User: The target is 3-deoxy-D-manno-octulosonic acid kinase from Pasteurellaceae, possibly just one domain: MTALLQTQKLAGETWQQIGRLIRQLHDLQICHTDLNAHNILVQHTEAKQKCWLLDFDKCGEKSGNFWKAENLTRLHRSFVKETKRMKIQFTEQNWAELMSGYHQNFNKKDK

The starting binder is a nanobody: QVQLVESGGGLVQAGGSLRLSCAASGSIYRIDIMGWYRQAPGKQRDFLAVIFSSGSTEYADSVKGRFTISRDNAKNTAYLQMNSLKVEDTAVYYCAALDRGEIYTTYWGQGTQVTVSS

Backbone model:
Amino acid sequence: MTALLQTQKLAGETWQQIGRLIRQLHDLQICHTDLNAHNILVQHTEAKQKCWLLDFDKCGEKSGNFWKAENLTRLHRSFVKETKRMKIQFTEQNWAELMSGYHQNFNKKDK
Amino acid sequence: QVQLVESGGGLVQAGGSLRLSCAASGSIYRIDIMGWYRQAPGKQRDFLAVIFSSGSTEYADSVKGRFTISRDNAKNTAYLQMNSLKVEDTAVYYCAALDRGEIYTTYWGQGTQVTVSS
């Protein structure tokens, strides 16, 4: 996704979709140990955008909840870093949109 | 929409084996992740094993070496082979799947009871 962000902005819904994807991994107790802007692929089609996560073989299980915030913090720092390094089109509003998507399904836990 | 149905649970003596199945059906696009979880009464749901579409697997330390996850992509089915069962393995076992669909969506099964007696 970093290459795409060098030339265009993503819609707020696409940022929310990224947040939702990460939330679903976290709800499955799956931690991507190298979660960063480079490991998220965005497929742009005429009607919609879909996001994918790369390098699933760098995923592992973790118990509890404290690692989830750290995982998101590392991702946030990755986007901020690439804004300077690769001139990606990312703002703190886009991060807020991502976090909105992450929290959308917070109350939909299966018991 | 995707539906997951677990089967293969039941009563087994300690030291025995069971094989669980989780069949996915419905409007499946591409299931990237299938996993097995369990919940004993009064406890949080525990991660057991996950298999990715690549074939890569991860296991909880508590079951590594005893449990084996596999999948049949043609049938959209995951399996959990459970060997050397212990009384503490007694729980409801749940299957989960992450499907790409229009957006990534996680589906959970209804659960199947596994009871290990001494």

Where do they meet?

Reply: The site spans the target's helical stretch from Gln17 to Leu28, strand residues around Trp52, and the region from Phe56 to Glu61. Numbering is sequential along each chain, not an antibody scheme. Every structure here, and every gain, loss or tie, is computed rather than measured.

User: What does R100N do? The binder's Arg100, in CDR3, rests against the target's Trp52.

Reply: Computed binding stays about level, so the starting design remains the current lead. Asn100 keeps the Trp52 contact and adds a hydrogen bond to the target's Lys50, without evident benefit.

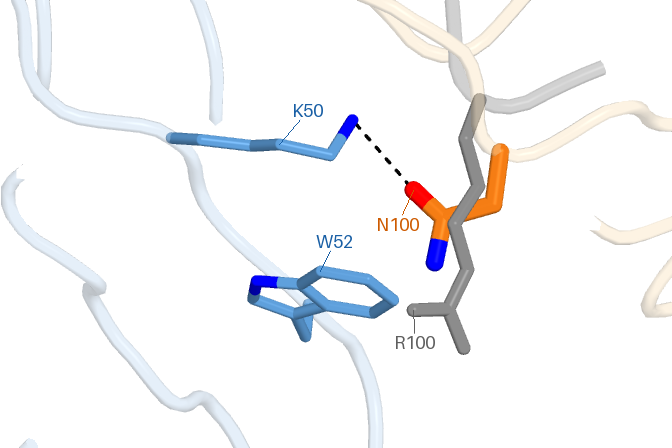
R100N beside the target's Lys50 and Trp52, with the old side chain gray, the new one orange and target residues blue. In every panel, a dashed line is a polar contact in that particular model; the text counts only contacts that most of the models share.

User: And G101D, where the binder's glycine grazes the target's Lys50?

Reply: This mutant is far less likely to bind, by the model, and has no reliable placement. Although aspartate could pair with lysine, the loop may need glycine's flexibility or small size.

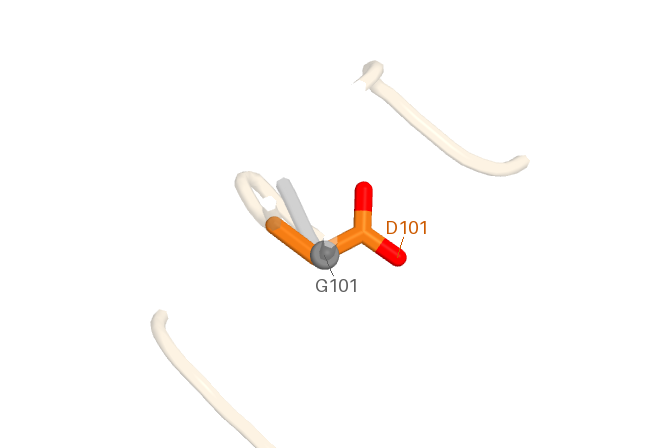
G101D, with no target residue near enough to draw.

User: The binder's Thr106 touches the target's Leu28 and hydrogen-bonds to Gln24 through both backbone and side chain. What about T106V?

Reply: It ranks much lower, with no dependable pose, and is dropped. Valine has a similar shape but no hydroxyl, which suggests the side-chain bond to Gln24 matters.

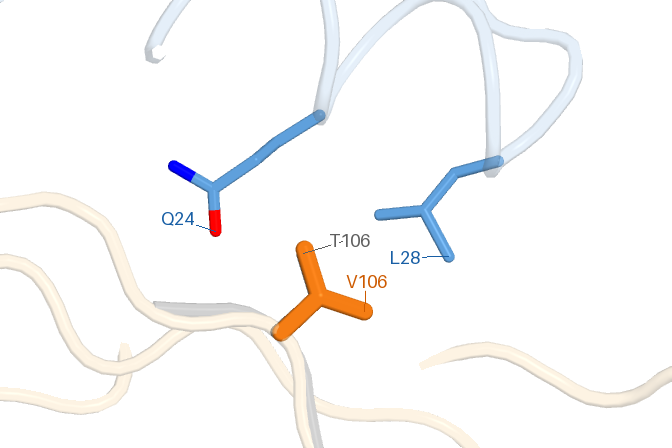
T106V laid onto the earlier design's pose, near the target's Gln24 and Leu28.

User: How does E58R fare? Glu58, in CDR2, lies against the target's Gly60.

Reply: It comes out ahead in the prediction and becomes the current lead. Arg58 hydrogen-bonds to the backbone of the target's Asp57 and Cys59. Arginine can donate to carbonyl oxygens where glutamate cannot, and its charge probably suits this acidic patch.

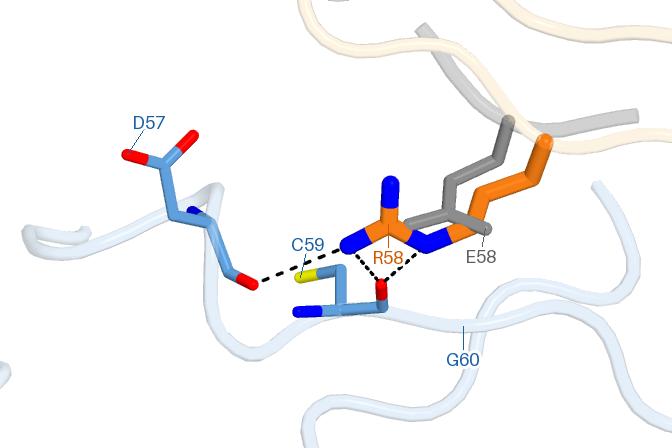
E58R with the target's Asp57, Cys59 and Gly60.

User: What about S53D, A96I and L98F together? Ser53 has no lasting target contact, Ala96 brushes the target's Leu28, and Leu98 touches its Gln24.

Reply: Computed binding goes up, and all three carry forward. Ile96 packs against Leu28, Phe98 reaches Gln24, Leu25 and Phe56, and Asp53 still has no steady partner. Fuller hydrophobic packing is a plausible cause, but no single replacement can take the credit.

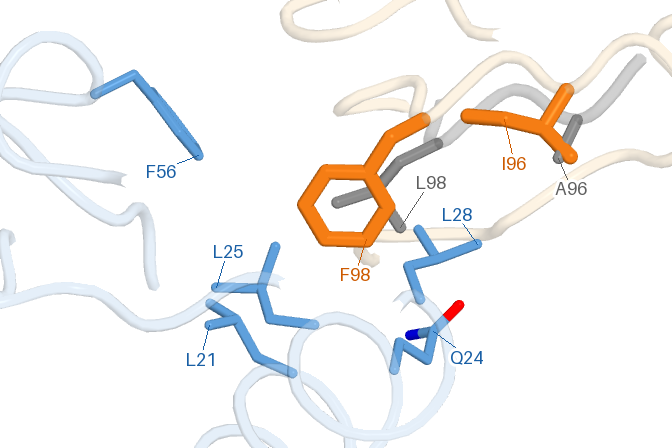
L98F and A96I with the target's Leu21, Gln24, Leu25, Leu28 and Phe56.

User: Suppose R58E, I96A and F98L are combined, changing the residues that contact the target's Asp57 to Gly60, Gln24, Leu25, Leu28 and Phe56?

Reply: The mutant falls far behind in the prediction. The backbone bonds from position 58 vanish and the hydrophobic packing shrinks, though the binder's Phe47 picks up the target's Gln29. This is the starting design plus Asp53, so that aspartate apparently cannot sustain the gains alone.

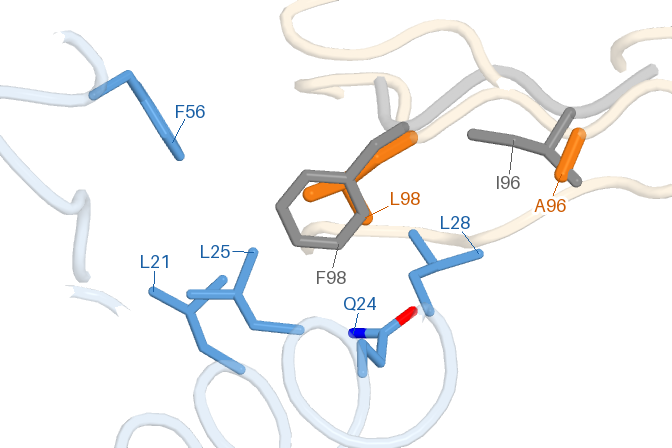
F98L and I96A with the target's Leu21, Gln24, Leu25, Leu28 and Phe56.

User: And R58N? Arg58 bonds to the target's Asp57 and Cys59 backbone and lies on Gly60.

Reply: It ranks far lower, and its position on the target is uncertain. Asparagine can donate hydrogen bonds, but it is neutral and perhaps too short.

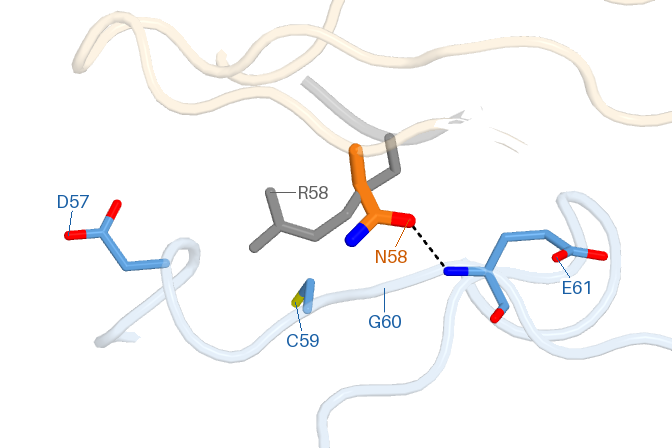
R58N near the target's Asp57, Cys59, Gly60 and Glu61.

User: What happens with F98Q, at the ring touching the target's Gln24, Leu25 and Phe56?

Reply: Computed binding drops sharply, leaving no trustworthy pose. A polar amide probably fits poorly on a greasy patch that accommodates leucine or phenylalanine.

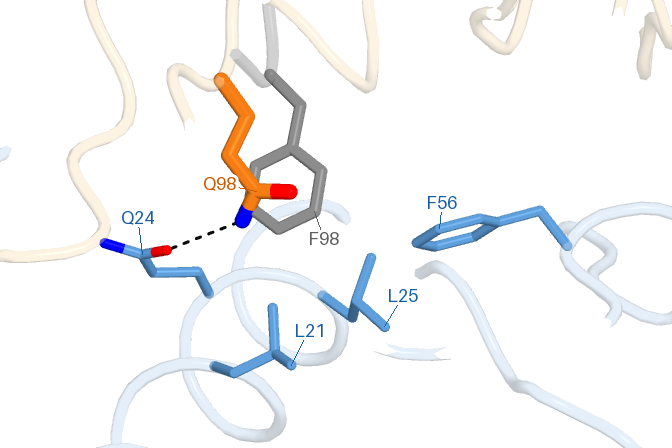
F98Q near the target's Leu21, Gln24, Leu25 and Phe56.

User: The binder's Tyr104 contacts the target's Leu21, Trp52 and Phe56, and its backbone bonds to Gln24. What does Y104V do?

Reply: By the model, it is much less likely to bind, and no clear arrangement emerges. Valine is hydrophobic but probably too small to span those side chains.

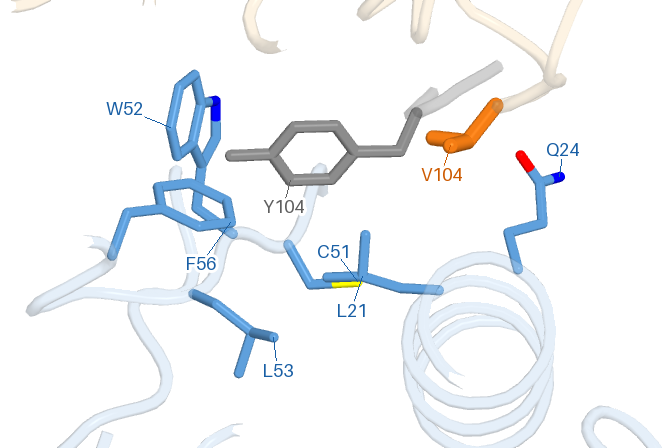
Y104V amid target residues including Leu21, Trp52 and Phe56.

User: And Y104E, replacing that same ring?

Reply: It too ranks far below the current lead, without a settled pose. Glutamate would put a charge among nonpolar groups, which is likely costly.

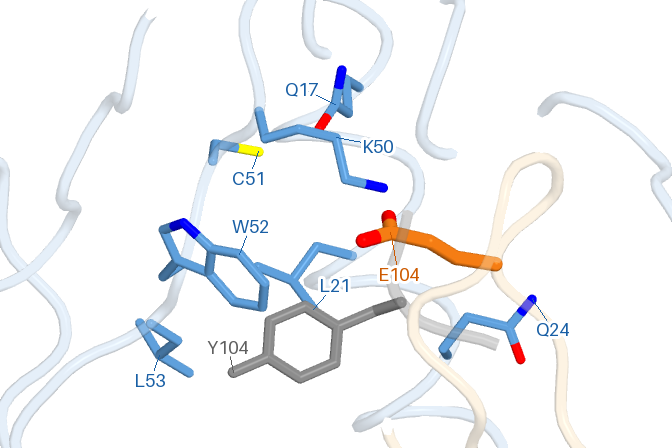
Y104E amid target residues including Leu21, Gln24 and Trp52.

User: How about R58I, G101Y and I103V? In the current lead, Arg58 bonds to the target's backbone, Gly101 skims its Trp52, and Ile103 touches its Gln17.

Reply: The combination comes out far behind in the prediction and cannot be placed with confidence. Losing arginine's bonds or crowding the glycine position could each be responsible; this mutant cannot separate the effects.

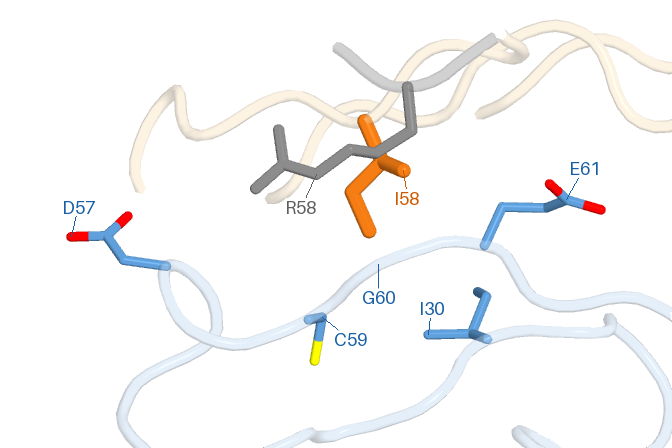
R58I near the target's Ile30, Asp57, Cys59, Gly60 and Glu61.

User: What does R58Y do to the arginine's hold on the target's Asp57 and Cys59?

Reply: Computed binding goes down steeply, and the pose is unreliable. Tyrosine is long, but its lone hydroxyl and stiff ring seem a poor substitute for a flexible, charged donor.

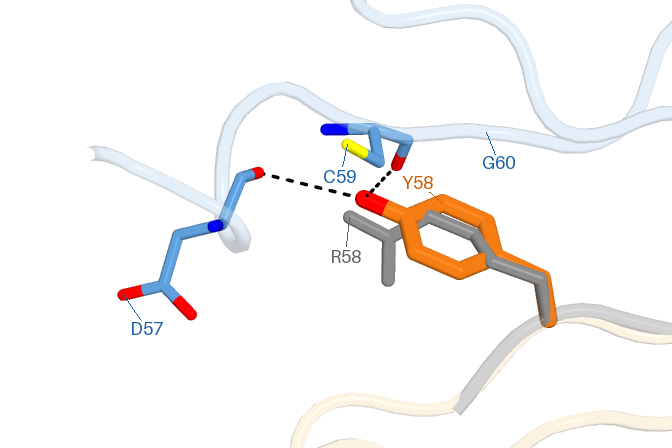
R58Y near the target's Asp57, Cys59 and Gly60.

User: What about R100N in the current lead, where Arg100 still rests on the target's Trp52?

Reply: Here it ranks far higher and becomes the current lead. Asn100 packs against the target's Lys50 and Trp52, bonds to Lys50 through its own backbone, and bonds to the backbone of Cys51. The binder's Gly101 also gains a backbone bond to Lys50, and its Arg30 meets Trp52.

The shorter side chain may let the loop settle against the strand. Since this replacement was neutral before, its value seems to depend on the intervening changes.

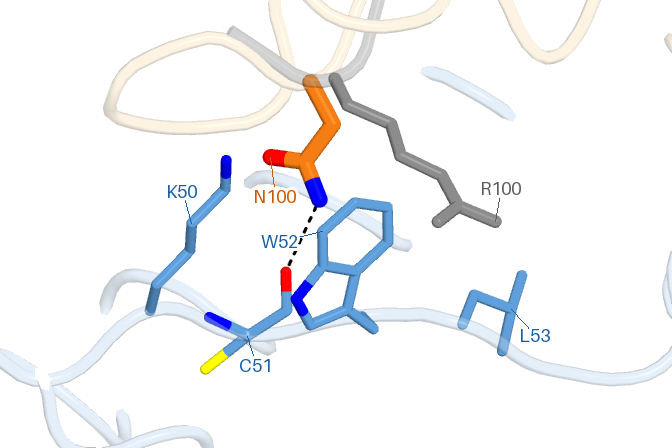
R100N with the target's Lys50, Cys51, Trp52 and Leu53.

User: And R30Q, R58I and T106I together? The old residues contact, respectively, the target's Trp52, Asp57 to Gly60, and Gln24 with Leu28.

Reply: This mutant is far less likely to bind, by the model. Gln30 keeps Trp52, Ile58 merely lies on Cys59 and Gly60, and Ile106 keeps its packing and backbone bond but lacks the side-chain bond to Gln24. The binder's Tyr29 and Val50 gain contacts, while Phe98 and Tyr104 lose the target's Phe56 and Asn100 stops packing on Lys50. The missing hydrogen bonds may matter, though blame cannot be apportioned.

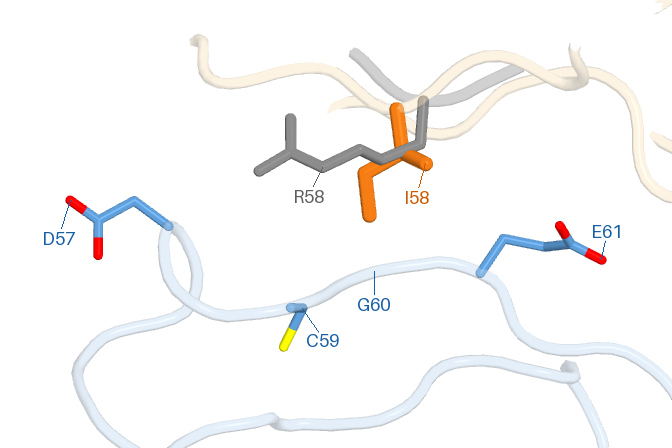
R58I with the target's Asp57, Cys59, Gly60 and Glu61.

User: What about R58E alone, at the residue bonded to the target's Asp57 and Cys59?

Reply: It ranks much lower, with no convincing pose. Glutamate cannot donate those bonds and may be repelled by the target's Asp57 and Glu61.

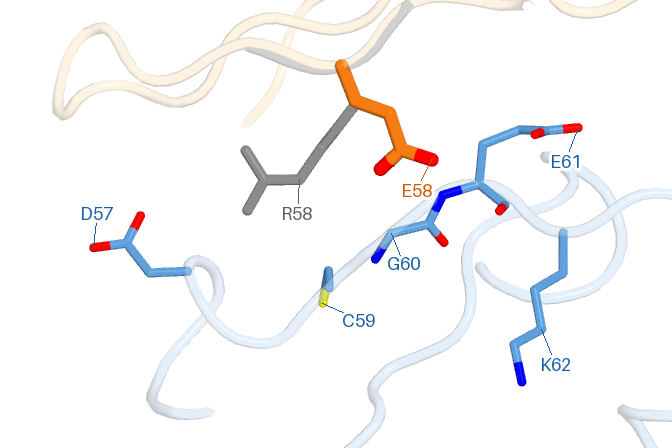
R58E laid onto the earlier design's pose, near target residues including Asp57, Cys59 and Glu61.

User: Tyr104 now also bonds to the backbone of the target's Leu53, besides contacting Leu21, Gln24, Trp52 and Phe56. How does Y104G fare?

Reply: Computed binding falls a long way, and no firm placement remains. Removing the side chain presumably leaves a hollow and loosens the loop.

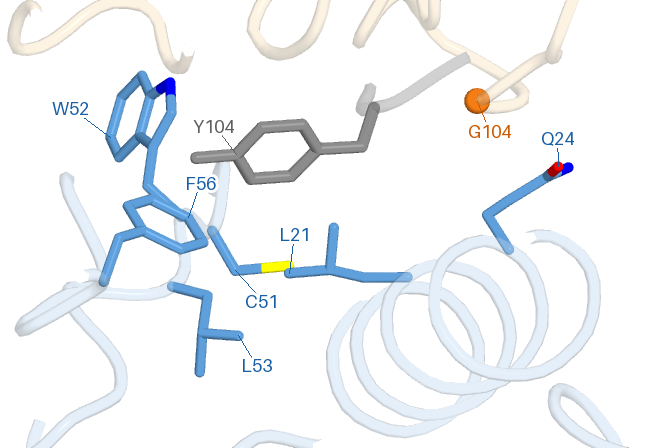
Y104G amid target residues including Leu21, Trp52, Leu53 and Phe56.

User: And N100V, where asparagine engages the target's Lys50, Cys51 and Trp52?

Reply: It lands well behind in the prediction. Val100 retains only Trp52, and the binder's Tyr104 loses Phe56. Being compact is apparently not enough; the amide's hydrogen bonding probably helps seat the loop.

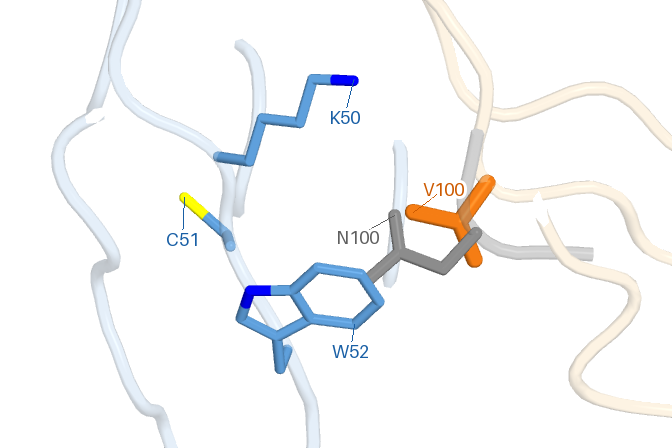
N100V with the target's Lys50, Cys51 and Trp52.

User: What does D32W do? Asp32, in CDR1, touches the target's Phe56.

Reply: The mutant ranks far lower and has no credible pose. Tryptophan could suit an aromatic neighbour, but there may be no room for it.

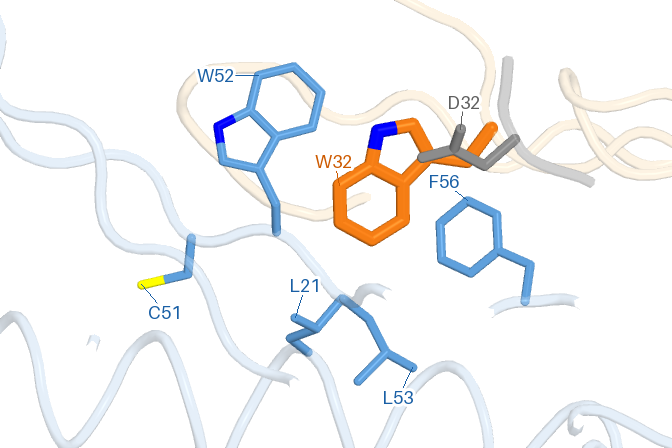
D32W near target residues including Leu21, Trp52 and Phe56.

User: And I103V alone, at the contact with the target's Gln17?

Reply: Computed binding hardly moves, and the current lead stays. Val103 still touches Gln17, so isoleucine's extra carbon seems dispensable.

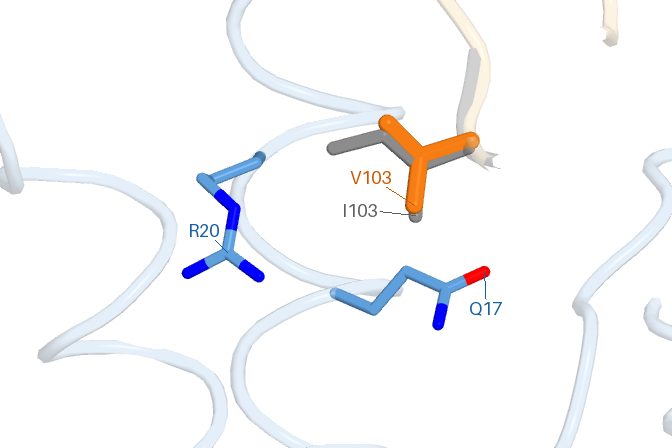
I103V with the target's Gln17 and Arg20.

User: Which design is best overall, and what does this target want?

Reply: The best carries S53D, E58R, A96I, L98F and R100N, and ranks far above the start, with a confidently predicted interface: QVQLVESGGGLVQAGGSLRLSCAASGSIYRIDIMGWYRQAPGKQRDFLAVIFDSGSTRYADSVKGRFTISRDNAKNTAYLQMNSLKVEDTAVYYCIAFDNGEIYTTYWGQGTQVTVSS

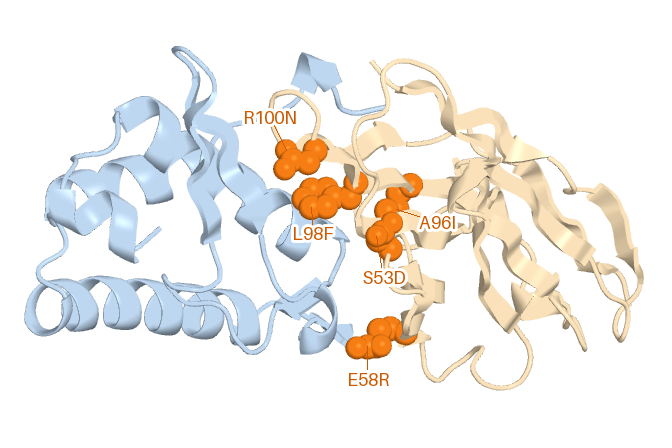
The whole final complex, target pale blue and binder pale orange, with side chains that differ from the start as orange spheres.

The predictions favor a hydrophobic centre edged with hydrogen bonds. The binder's Tyr104 covers the target's Leu21, Trp52 and Phe56, while Phe98 and Ile96, introduced together, cover Leu25, Phe56 and Leu28. Around them, the preferred binder residues are arginine at 58 for the target's Asp57 and Cys59 backbone, asparagine at 100 for the Lys50 to Trp52 strand, and threonine at 106 for Gln24.

They favor keeping Gly101 and accept isoleucine or valine at 103. They argue against small or charged residues at 104, glutamine at 98, tryptophan at 32, and giving up the hydrogen-bonding side chains at 58, 100 or 106.